# A nanobody against a Weiservirinae minor tail protein

Target, a minor tail protein from Weiservirinae: MPYTKSFRTIIPLEPGADLEVLRWLTRESFDRTAGNLGLTIVEYNEREVPWTDLPPKAAEHLPLRADEYTWHEFTAVGAIDEVAIEWLTAESAWRNAQAGGK

Starting nanobody (VHH): QVQLVESGGGMVQPGGSLRLSCAASGFTFSDFLMHWVRRAPGKGPEWVSTITGESGDISYADSVEGRFTISRDNAKNTLYLQMNSLKPEDTALYYCAKEKVSNGEWIYIYWGQGTQVTVSS

Modelled complex:
């Protein structure tokens, strides 16, 4: 079993689509998928992607008129408990140092 | 072409009932988990219910358990939500969503345009 695993989705947004619903659904799916593999999500990322930059795997399922959509890529990193604990501990120490003891 | 089309929303009084439908096409419906998700004005999204494709395992948010019933008809490619004992706080735009994890790297998520449910006197 790998120490970390990456997850990805790229989704077309129709005009007027509720991006907040999409973000929420994506995060829930990543958390569940990682959890089923015994992983804890330690990082989430989101970016807009021009349709011309879509990776080949996403292009296999392109809707009609893909050039009229805004595409959003969501990625996440899941880690086994030992790595996730080290990751989250280091992040907490970083945040505490940045806050200067408030 | 993947499509999810929600219908059955409308205006009802508190205590009333509605049945939402979500017609699916362009994909193998039985392979996907299906969700109902809602968003009330001025609030963030809220998960309502999930039903798995093959096993038909069902789960509900605490706020709707006992009042709402999710179901699917794989022969008709349709997802349903029976909503009973409706309350004003159930007022929201209701979306159906599909989800499938493929090969561990790709997760396929898509959702419809939503159907409005309004519960008011």
């Amino acid at each position: 079993m790998p120490y970390t695993k990456s997850f990805r989705t790229i989704i077309p947004l129709e005009p007027g689509a509720d991006l907040e619903v999409l973000r929420w659904l994506t995060r829930e799916s990543f958390d569940r998928t990682a959890g089923n593999l015994g992983l804890t999500i330690v990082e989430y990322n989101e970016r807009e992607v021009p349709w011309t930059d879509l990776p080949p795997k996403a292009a296999e399922h392109l809707p009609l008129r893909a050039d009229e959509y805004t595409w959003h890529e969501f990625t996440a990193v899941g880690a086994i408990d030992e790595v996730a604990i080290e990751w989250l501990t280091a992040e907490s120490a970083w945040r505490n140092a940045q806050a200067g003891g408030k | 072409q993947v499509q999810l089309v929600e219908s059955g929303g409308g205006m009802v009084q508190p205590g009333g009932s509605l049945r939402l439908s979500c017609a699916a096409s362009g994909f193998t419906f039985s392979d996907f988990l299906m969700h109902w998700v809602r968003r009330a004005p001025g609030k963030g999204p809220e998960w309502v219910s999930t039903i798995t494709g093959e096993s038909g395992d069902i789960s509900y948010a605490d706020s709707v358990e006992g009042r709402f019933t999710i179901s699917r008809d794989n022969a008709k490619n349709t997802l349903y939500l029976q909503m009973n004992s409706l309350k004003p706080e159930d007022t929201a735009l209701y979306y159906c969503a599909k989800e499938k994890v493929s090969n561990g790297e790709w997760i396929y998520i898509y959702w419809g345009q939503g159907t409005q449910v309004t519960v008011s006197s």

Numbering is sequential along each chain, without an antibody scheme. The site combines a helical face of the target, including Val21, Trp24, Leu25, Ser29 and Arg32, with a strand running from Lys5 to Leu13. Binder framework residues Val37, Pro45, Trp47 and Trp111 cover part of the helix. The binder's CDR3 loop lies along the strand, touches the helix and reaches target Lys57 and His61.

All structures and outcomes are computed rather than measured, with binding changes reflecting how a prediction rates each variant's interface. The baseline is the best design so far.

## 1. p.Ile109Leu

With p.Ile109Leu in CDR3, the modelled interaction gets stronger, and this variant becomes the baseline. Both side chains touch target Ile11, Leu25 and Thr26, though leucine here loses Ser29. Since no contact is added, its different branching may simply fit this largely nonpolar patch better.

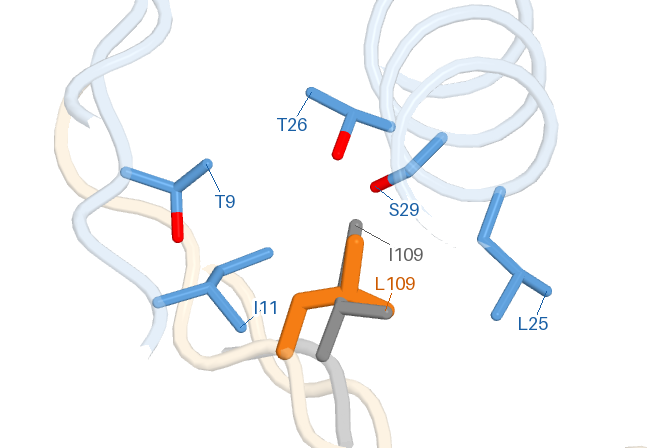
The p.Ile109Leu site, with the old side chain gray, the new one orange, and target residues including Ile11, Leu25 and Thr26 blue. The close-ups each come from a single predicted structure, whose polar contacts are dashed; some don't hold up in repeat predictions, and the text doesn't count them.

## 2. p.Leu109Phe

The substitution p.Leu109Phe weakens the modelled interaction. The ring keeps target Ile11 and Leu25 but trades Thr26 for Leu22, while binder Ala97 loses target Leu25. The extra bulk probably disturbs the surrounding packing.

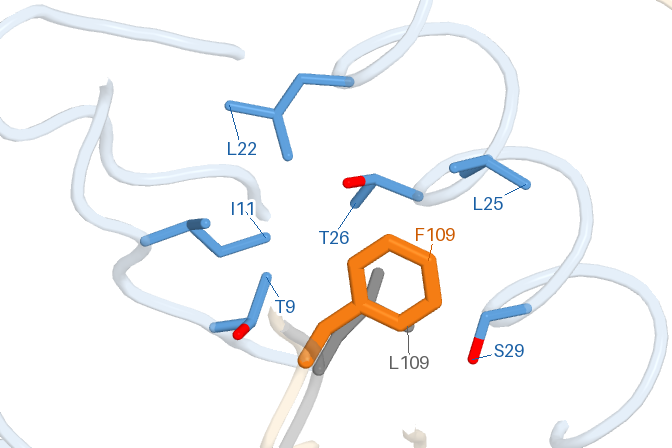
The p.Leu109Phe site with target Ile11, Leu22, Leu25 and Thr26.

## 3. p.Leu109Tyr

The modelled interaction gets far weaker with p.Leu109Tyr. The binder cannot be placed reliably, so tyrosine's contacts are unknown. A large ring bearing a hydroxyl plausibly fits poorly where leucine meets target Ile11 and Leu25.

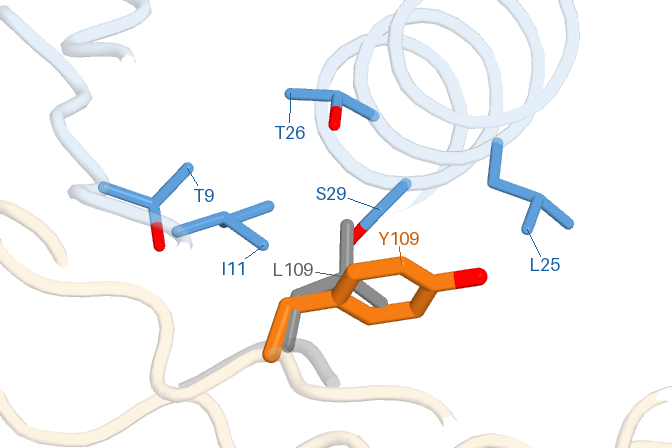
The p.Leu109Tyr site with target Ile11, Leu25 and Thr26.

## 4. p.Ile107Leu

Also in CDR3, p.Ile107Leu makes the modelled interaction weaker. Its backbone still hydrogen-bonds to target Arg8 and Thr9, and the side chain keeps Phe30 while exchanging Thr33 for Ser29. Binder Leu109 loses target Leu25, suggesting that the altered shape unsettles neighbouring packing.

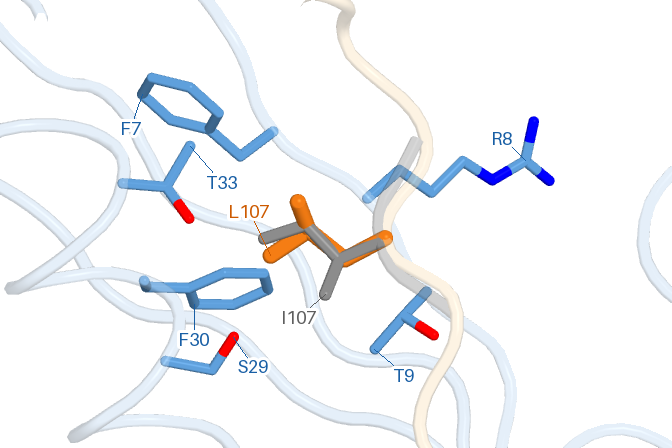
The p.Ile107Leu site with target Ser29, Phe30 and Thr33.

## 5. p.Tyr108Asp

The CDR3 substitution p.Tyr108Asp strengthens the modelled interaction and is carried forward. Tyrosine rests against target Lys57 and His61 and hydrogen-bonds to Glu60, whereas aspartate has no lasting partner. The contacts do not explain the gain.

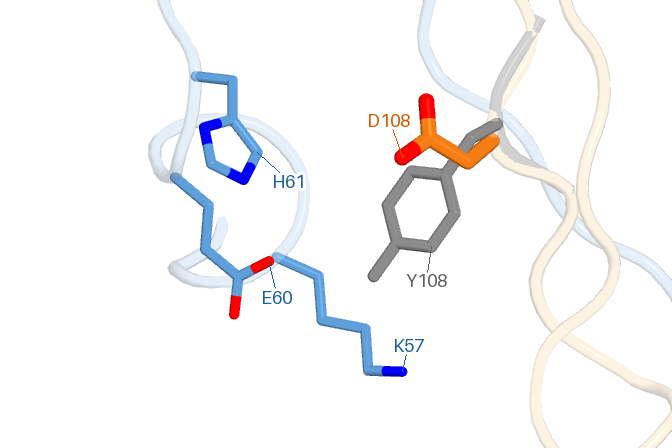
The p.Tyr108Asp site with target Lys57, Glu60 and His61.

## 6. p.Tyr110Leu

After p.Tyr110Leu, the modelled interaction is about the same, and the baseline keeps tyrosine. Either residue at this end of CDR3 lies against target Pro12, so that contact appears not to require an aromatic ring.

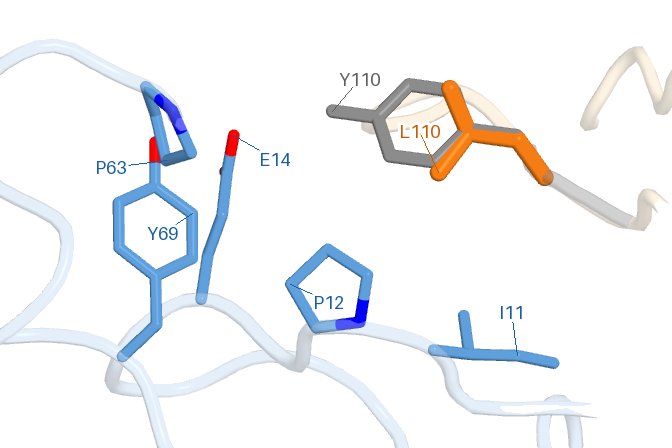
The p.Tyr110Leu site with target Ile11, Pro12 and Glu14.

## 7. p.Ile107Pro

The variant p.Ile107Pro has a much weaker modelled interaction and yields no dependable binding geometry. Isoleucine's backbone hydrogen-bonds to target Arg8 and Thr9. Proline lacks an amide hydrogen and restricts the backbone, so it probably disrupts this strand pairing.

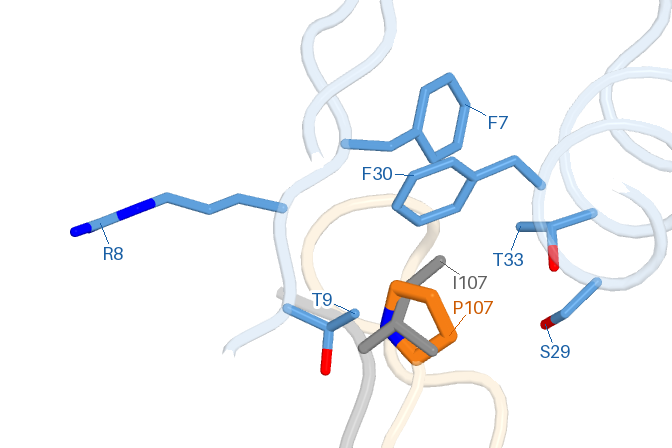
The p.Ile107Pro site with target Arg8, Thr9 and Phe30.

## 8. p.Glu105Ser

The modelled interaction gets stronger with p.Glu105Ser, which joins the baseline. This CDR3 position gives up its packing and salt bridge with target Lys5 but retains the backbone hydrogen bond to Arg8. The salt bridge appears dispensable, although the contacts leave serine's advantage unexplained.

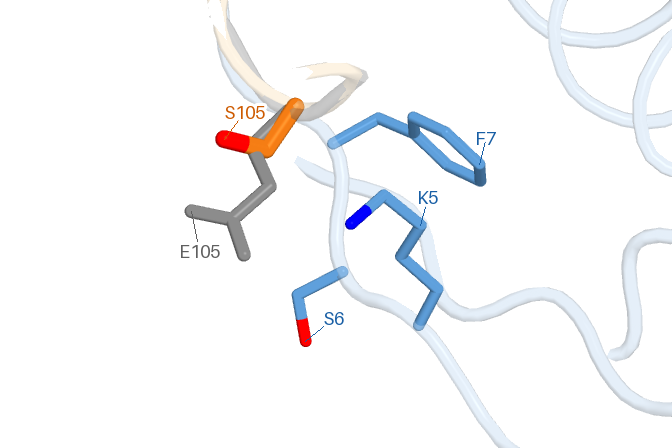
The p.Glu105Ser site with target Lys5, Ser6 and Phe7.

## 9. p.Trp106Ile

With p.Trp106Ile in CDR3, the modelled interaction weakens sharply, and the binder's placement becomes uncertain. Tryptophan spans target Arg8, Thr9 and Ile10 on the strand and Lys57 and Ala58 on a helix. Isoleucine is probably too small to bridge these surfaces.

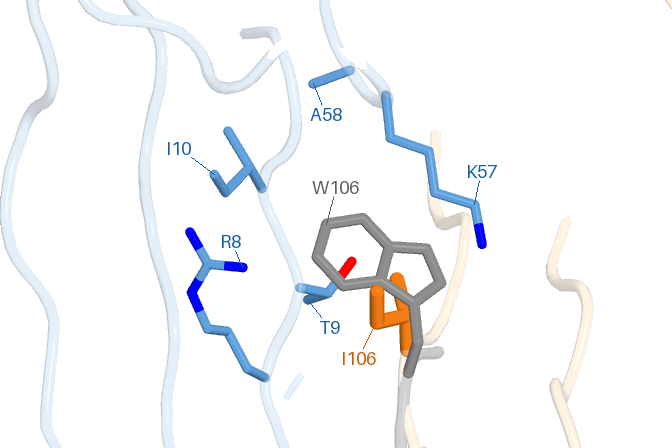
The p.Trp106Ile site with target Arg8, Ile10, Lys57 and Ala58.

## 10. p.Leu109Ile

Restoring the starting residue through p.Leu109Ile makes the modelled interaction far weaker. In this baseline, leucine touches target Ile11, Leu25, Thr26 and Ser29. Isoleucine keeps Ile11 and Leu25 and adds Thr9, but loses Thr26 and Ser29. As in variant 1, shape seems to matter, since the two isomers are similarly hydrophobic.

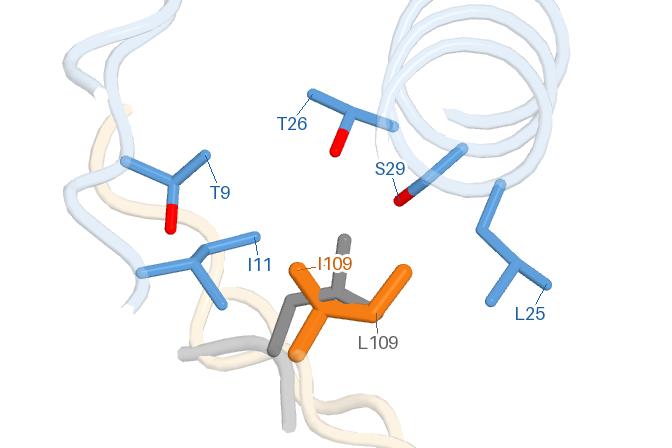
The p.Leu109Ile site with target Thr9, Ile11, Leu25, Thr26 and Ser29.

## 11. p.Glu99Tyr

The CDR3 substitution p.Glu99Tyr greatly weakens the modelled interaction. Glutamate hydrogen-bonds to target Ser29 and forms a salt bridge with Arg32. Tyrosine touches both and hydrogen-bonds to Arg32, but the ion pair and the Ser29 bond are gone, which may account for the decline. Elsewhere, binder Val37 and Ile107 gain target Leu25 and Phe7 respectively, while binder Tyr110 loses target Pro12.

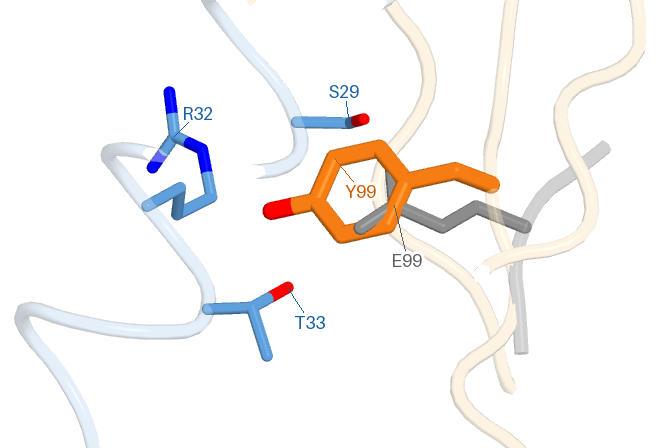
The p.Glu99Tyr site with target Ser29, Arg32 and Thr33.

## 12. p.Gly104Glu

The modelled interaction hardly changes with p.Gly104Glu, so glycine stays. This CDR3 residue only grazes target Lys5, Phe7 and Leu37. Glutamate merely brushes Lys5 without forming a salt bridge, and binder Ile107 loses target Ser29 at no apparent cost.

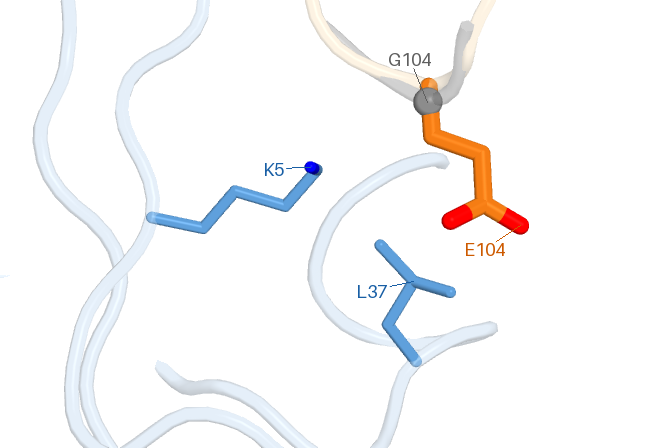
The p.Gly104Glu site with target Lys5 and Leu37.

## 13. p.Val101Gln

In CDR3, p.Val101Gln leaves the modelled interaction essentially unchanged and is not retained. Packing against target Thr33 fades to a light touch. Binder Ser105 gains a hydrogen bond to the backbone of target Ser6, and binder Ile107 trades target Ser29 for Phe7, perhaps offsetting the loss.

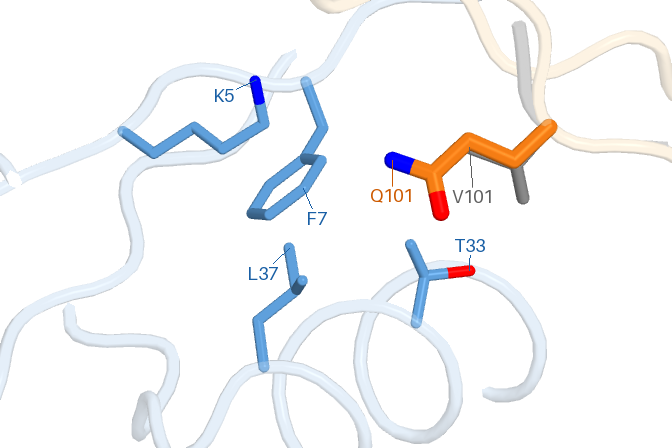
The p.Val101Gln site with target Phe7, Thr33 and Leu37.

## 14. p.Ser102Asp

With p.Ser102Asp in CDR3, the modelled interaction holds level, and the baseline stands. Serine scarcely reaches target Lys57, whereas aspartate forms a salt bridge with it. The backbone of binder Gly104 also bonds to target Lys5, while binder Ile107 loses target Ser29. The new ion pair may only repay the cost of displacing water.

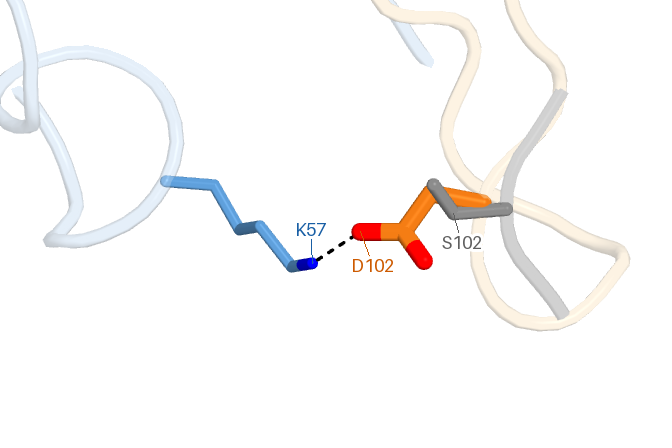
The p.Ser102Asp site with target Lys57.

## 15. p.Ser102Phe

The substitution p.Ser102Phe makes little difference to the modelled interaction, and serine remains. Both residues only skim target Lys57, suggesting spare room at this position. Binder Tyr110 gains target His61 as binder Ile107 loses target Ser29.

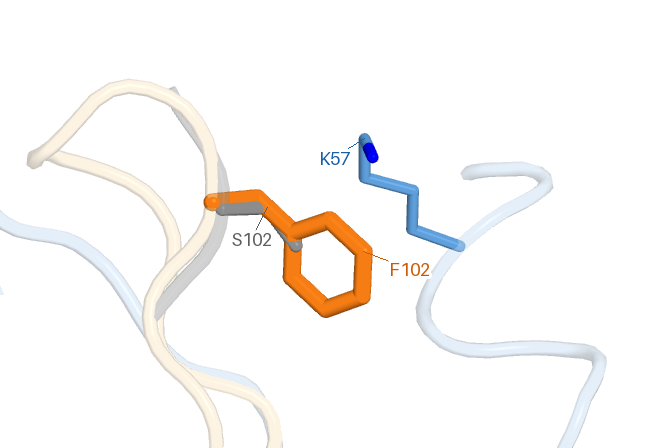
The p.Ser102Phe site with target Lys57.

## 16. p.Glu99Lys

The modelled interaction becomes far weaker with p.Glu99Lys, and no trustworthy arrangement of the complex emerges. Lysine replaces the acidic partner of target Arg32 with a positive charge, plausibly turning attraction into repulsion.

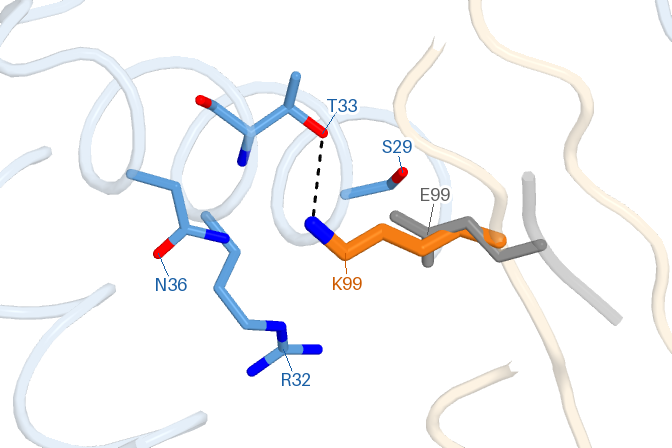
The p.Glu99Lys site with target Ser29, Arg32 and Asn36.

## 17. p.His35Glu

In CDR1, p.His35Glu gives about the same modelled interaction and is not carried forward. A hydrogen bond to target Arg32 becomes a salt bridge, but the like charge of nearby target Glu28 may cancel the benefit. Binder Leu33 gains target Arg32, and contact with target Leu25 passes from binder Leu109 to binder Val37.

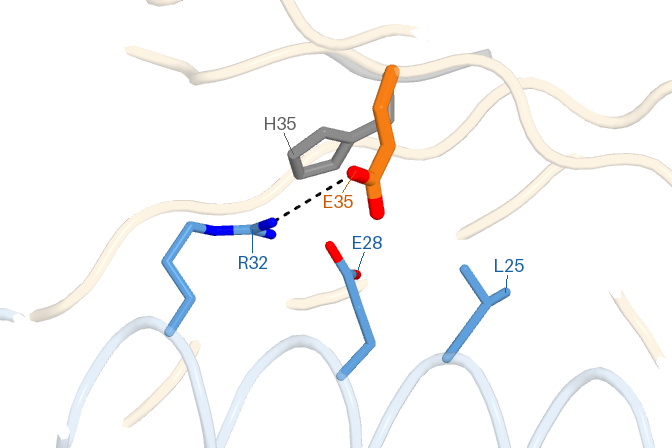
The p.His35Glu site with target Leu25, Glu28 and Arg32.

## 18. p.Ile107Leu

On the current baseline, p.Ile107Leu makes the modelled interaction far weaker. Its backbone bonds to target Arg8 and Thr9 persist, as does packing with Ser29 and Phe30. The side chain gains target Thr9 but loses Thr33. Variant 4 shares that loss, suggesting that isoleucine's shape better suits this part of the helix.

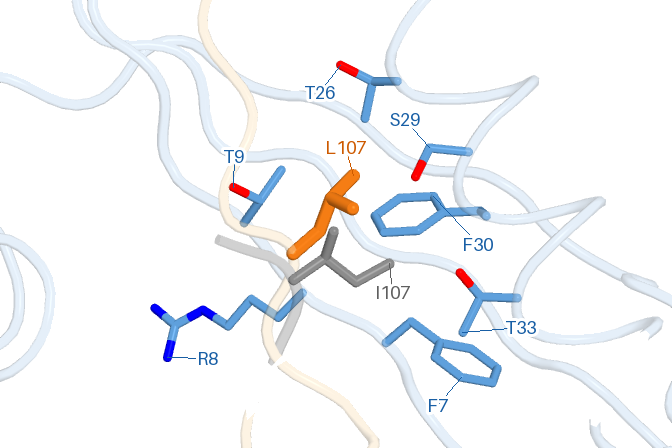
The p.Ile107Leu site with target Thr9, Ser29, Phe30 and Thr33.

## The resulting design and what the predictions favor

The best design overall is p.Glu105Ser + p.Tyr108Asp + p.Ile109Leu. Its modelled interaction is far stronger than that of the starting nanobody, and its interface is predicted with moderate confidence.

Final sequence: QVQLVESGGGMVQPGGSLRLSCAASGFTFSDFLMHWVRRAPGKGPEWVSTITGESGDISYADSVEGRFTISRDNAKNTLYLQMNSLKPEDTALYYCAKEKVSNGSWIDLYWGQGTQVTVSS

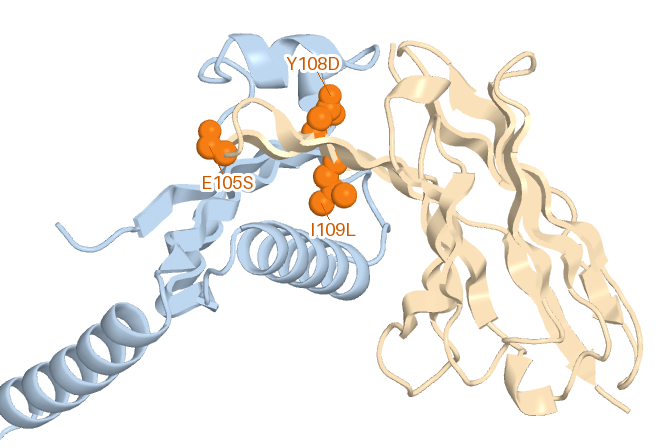
The whole final complex, with the target pale blue, the binder pale orange and the side chains that differ from the start as orange spheres.

The predictions favor a CDR3 that pairs with the target strand and fits closely against the helix. On the binder, this means the broad ring of Trp106, the β-branched Ile107 with its backbone free to hydrogen-bond, and Leu109 against target Ile11 and Leu25. Binder Glu99 supplies the acidic partner for target Arg32. Framework residues cover target Val21, Trp24 and Leu25, although no variant tests them.

Around this core, the predictions prefer serine to glutamate at binder position 105 and aspartate to tyrosine at 108. Positions 35, 101, 102, 104 and 110 tolerate the substitutions tried, and added salt bridges at 35 and 102 bring no clear predicted gain. The changes to avoid are aromatic rings or isoleucine at 109, leucine or proline at 107, shrinking Trp106 to isoleucine, and removing or reversing the negative charge at 99.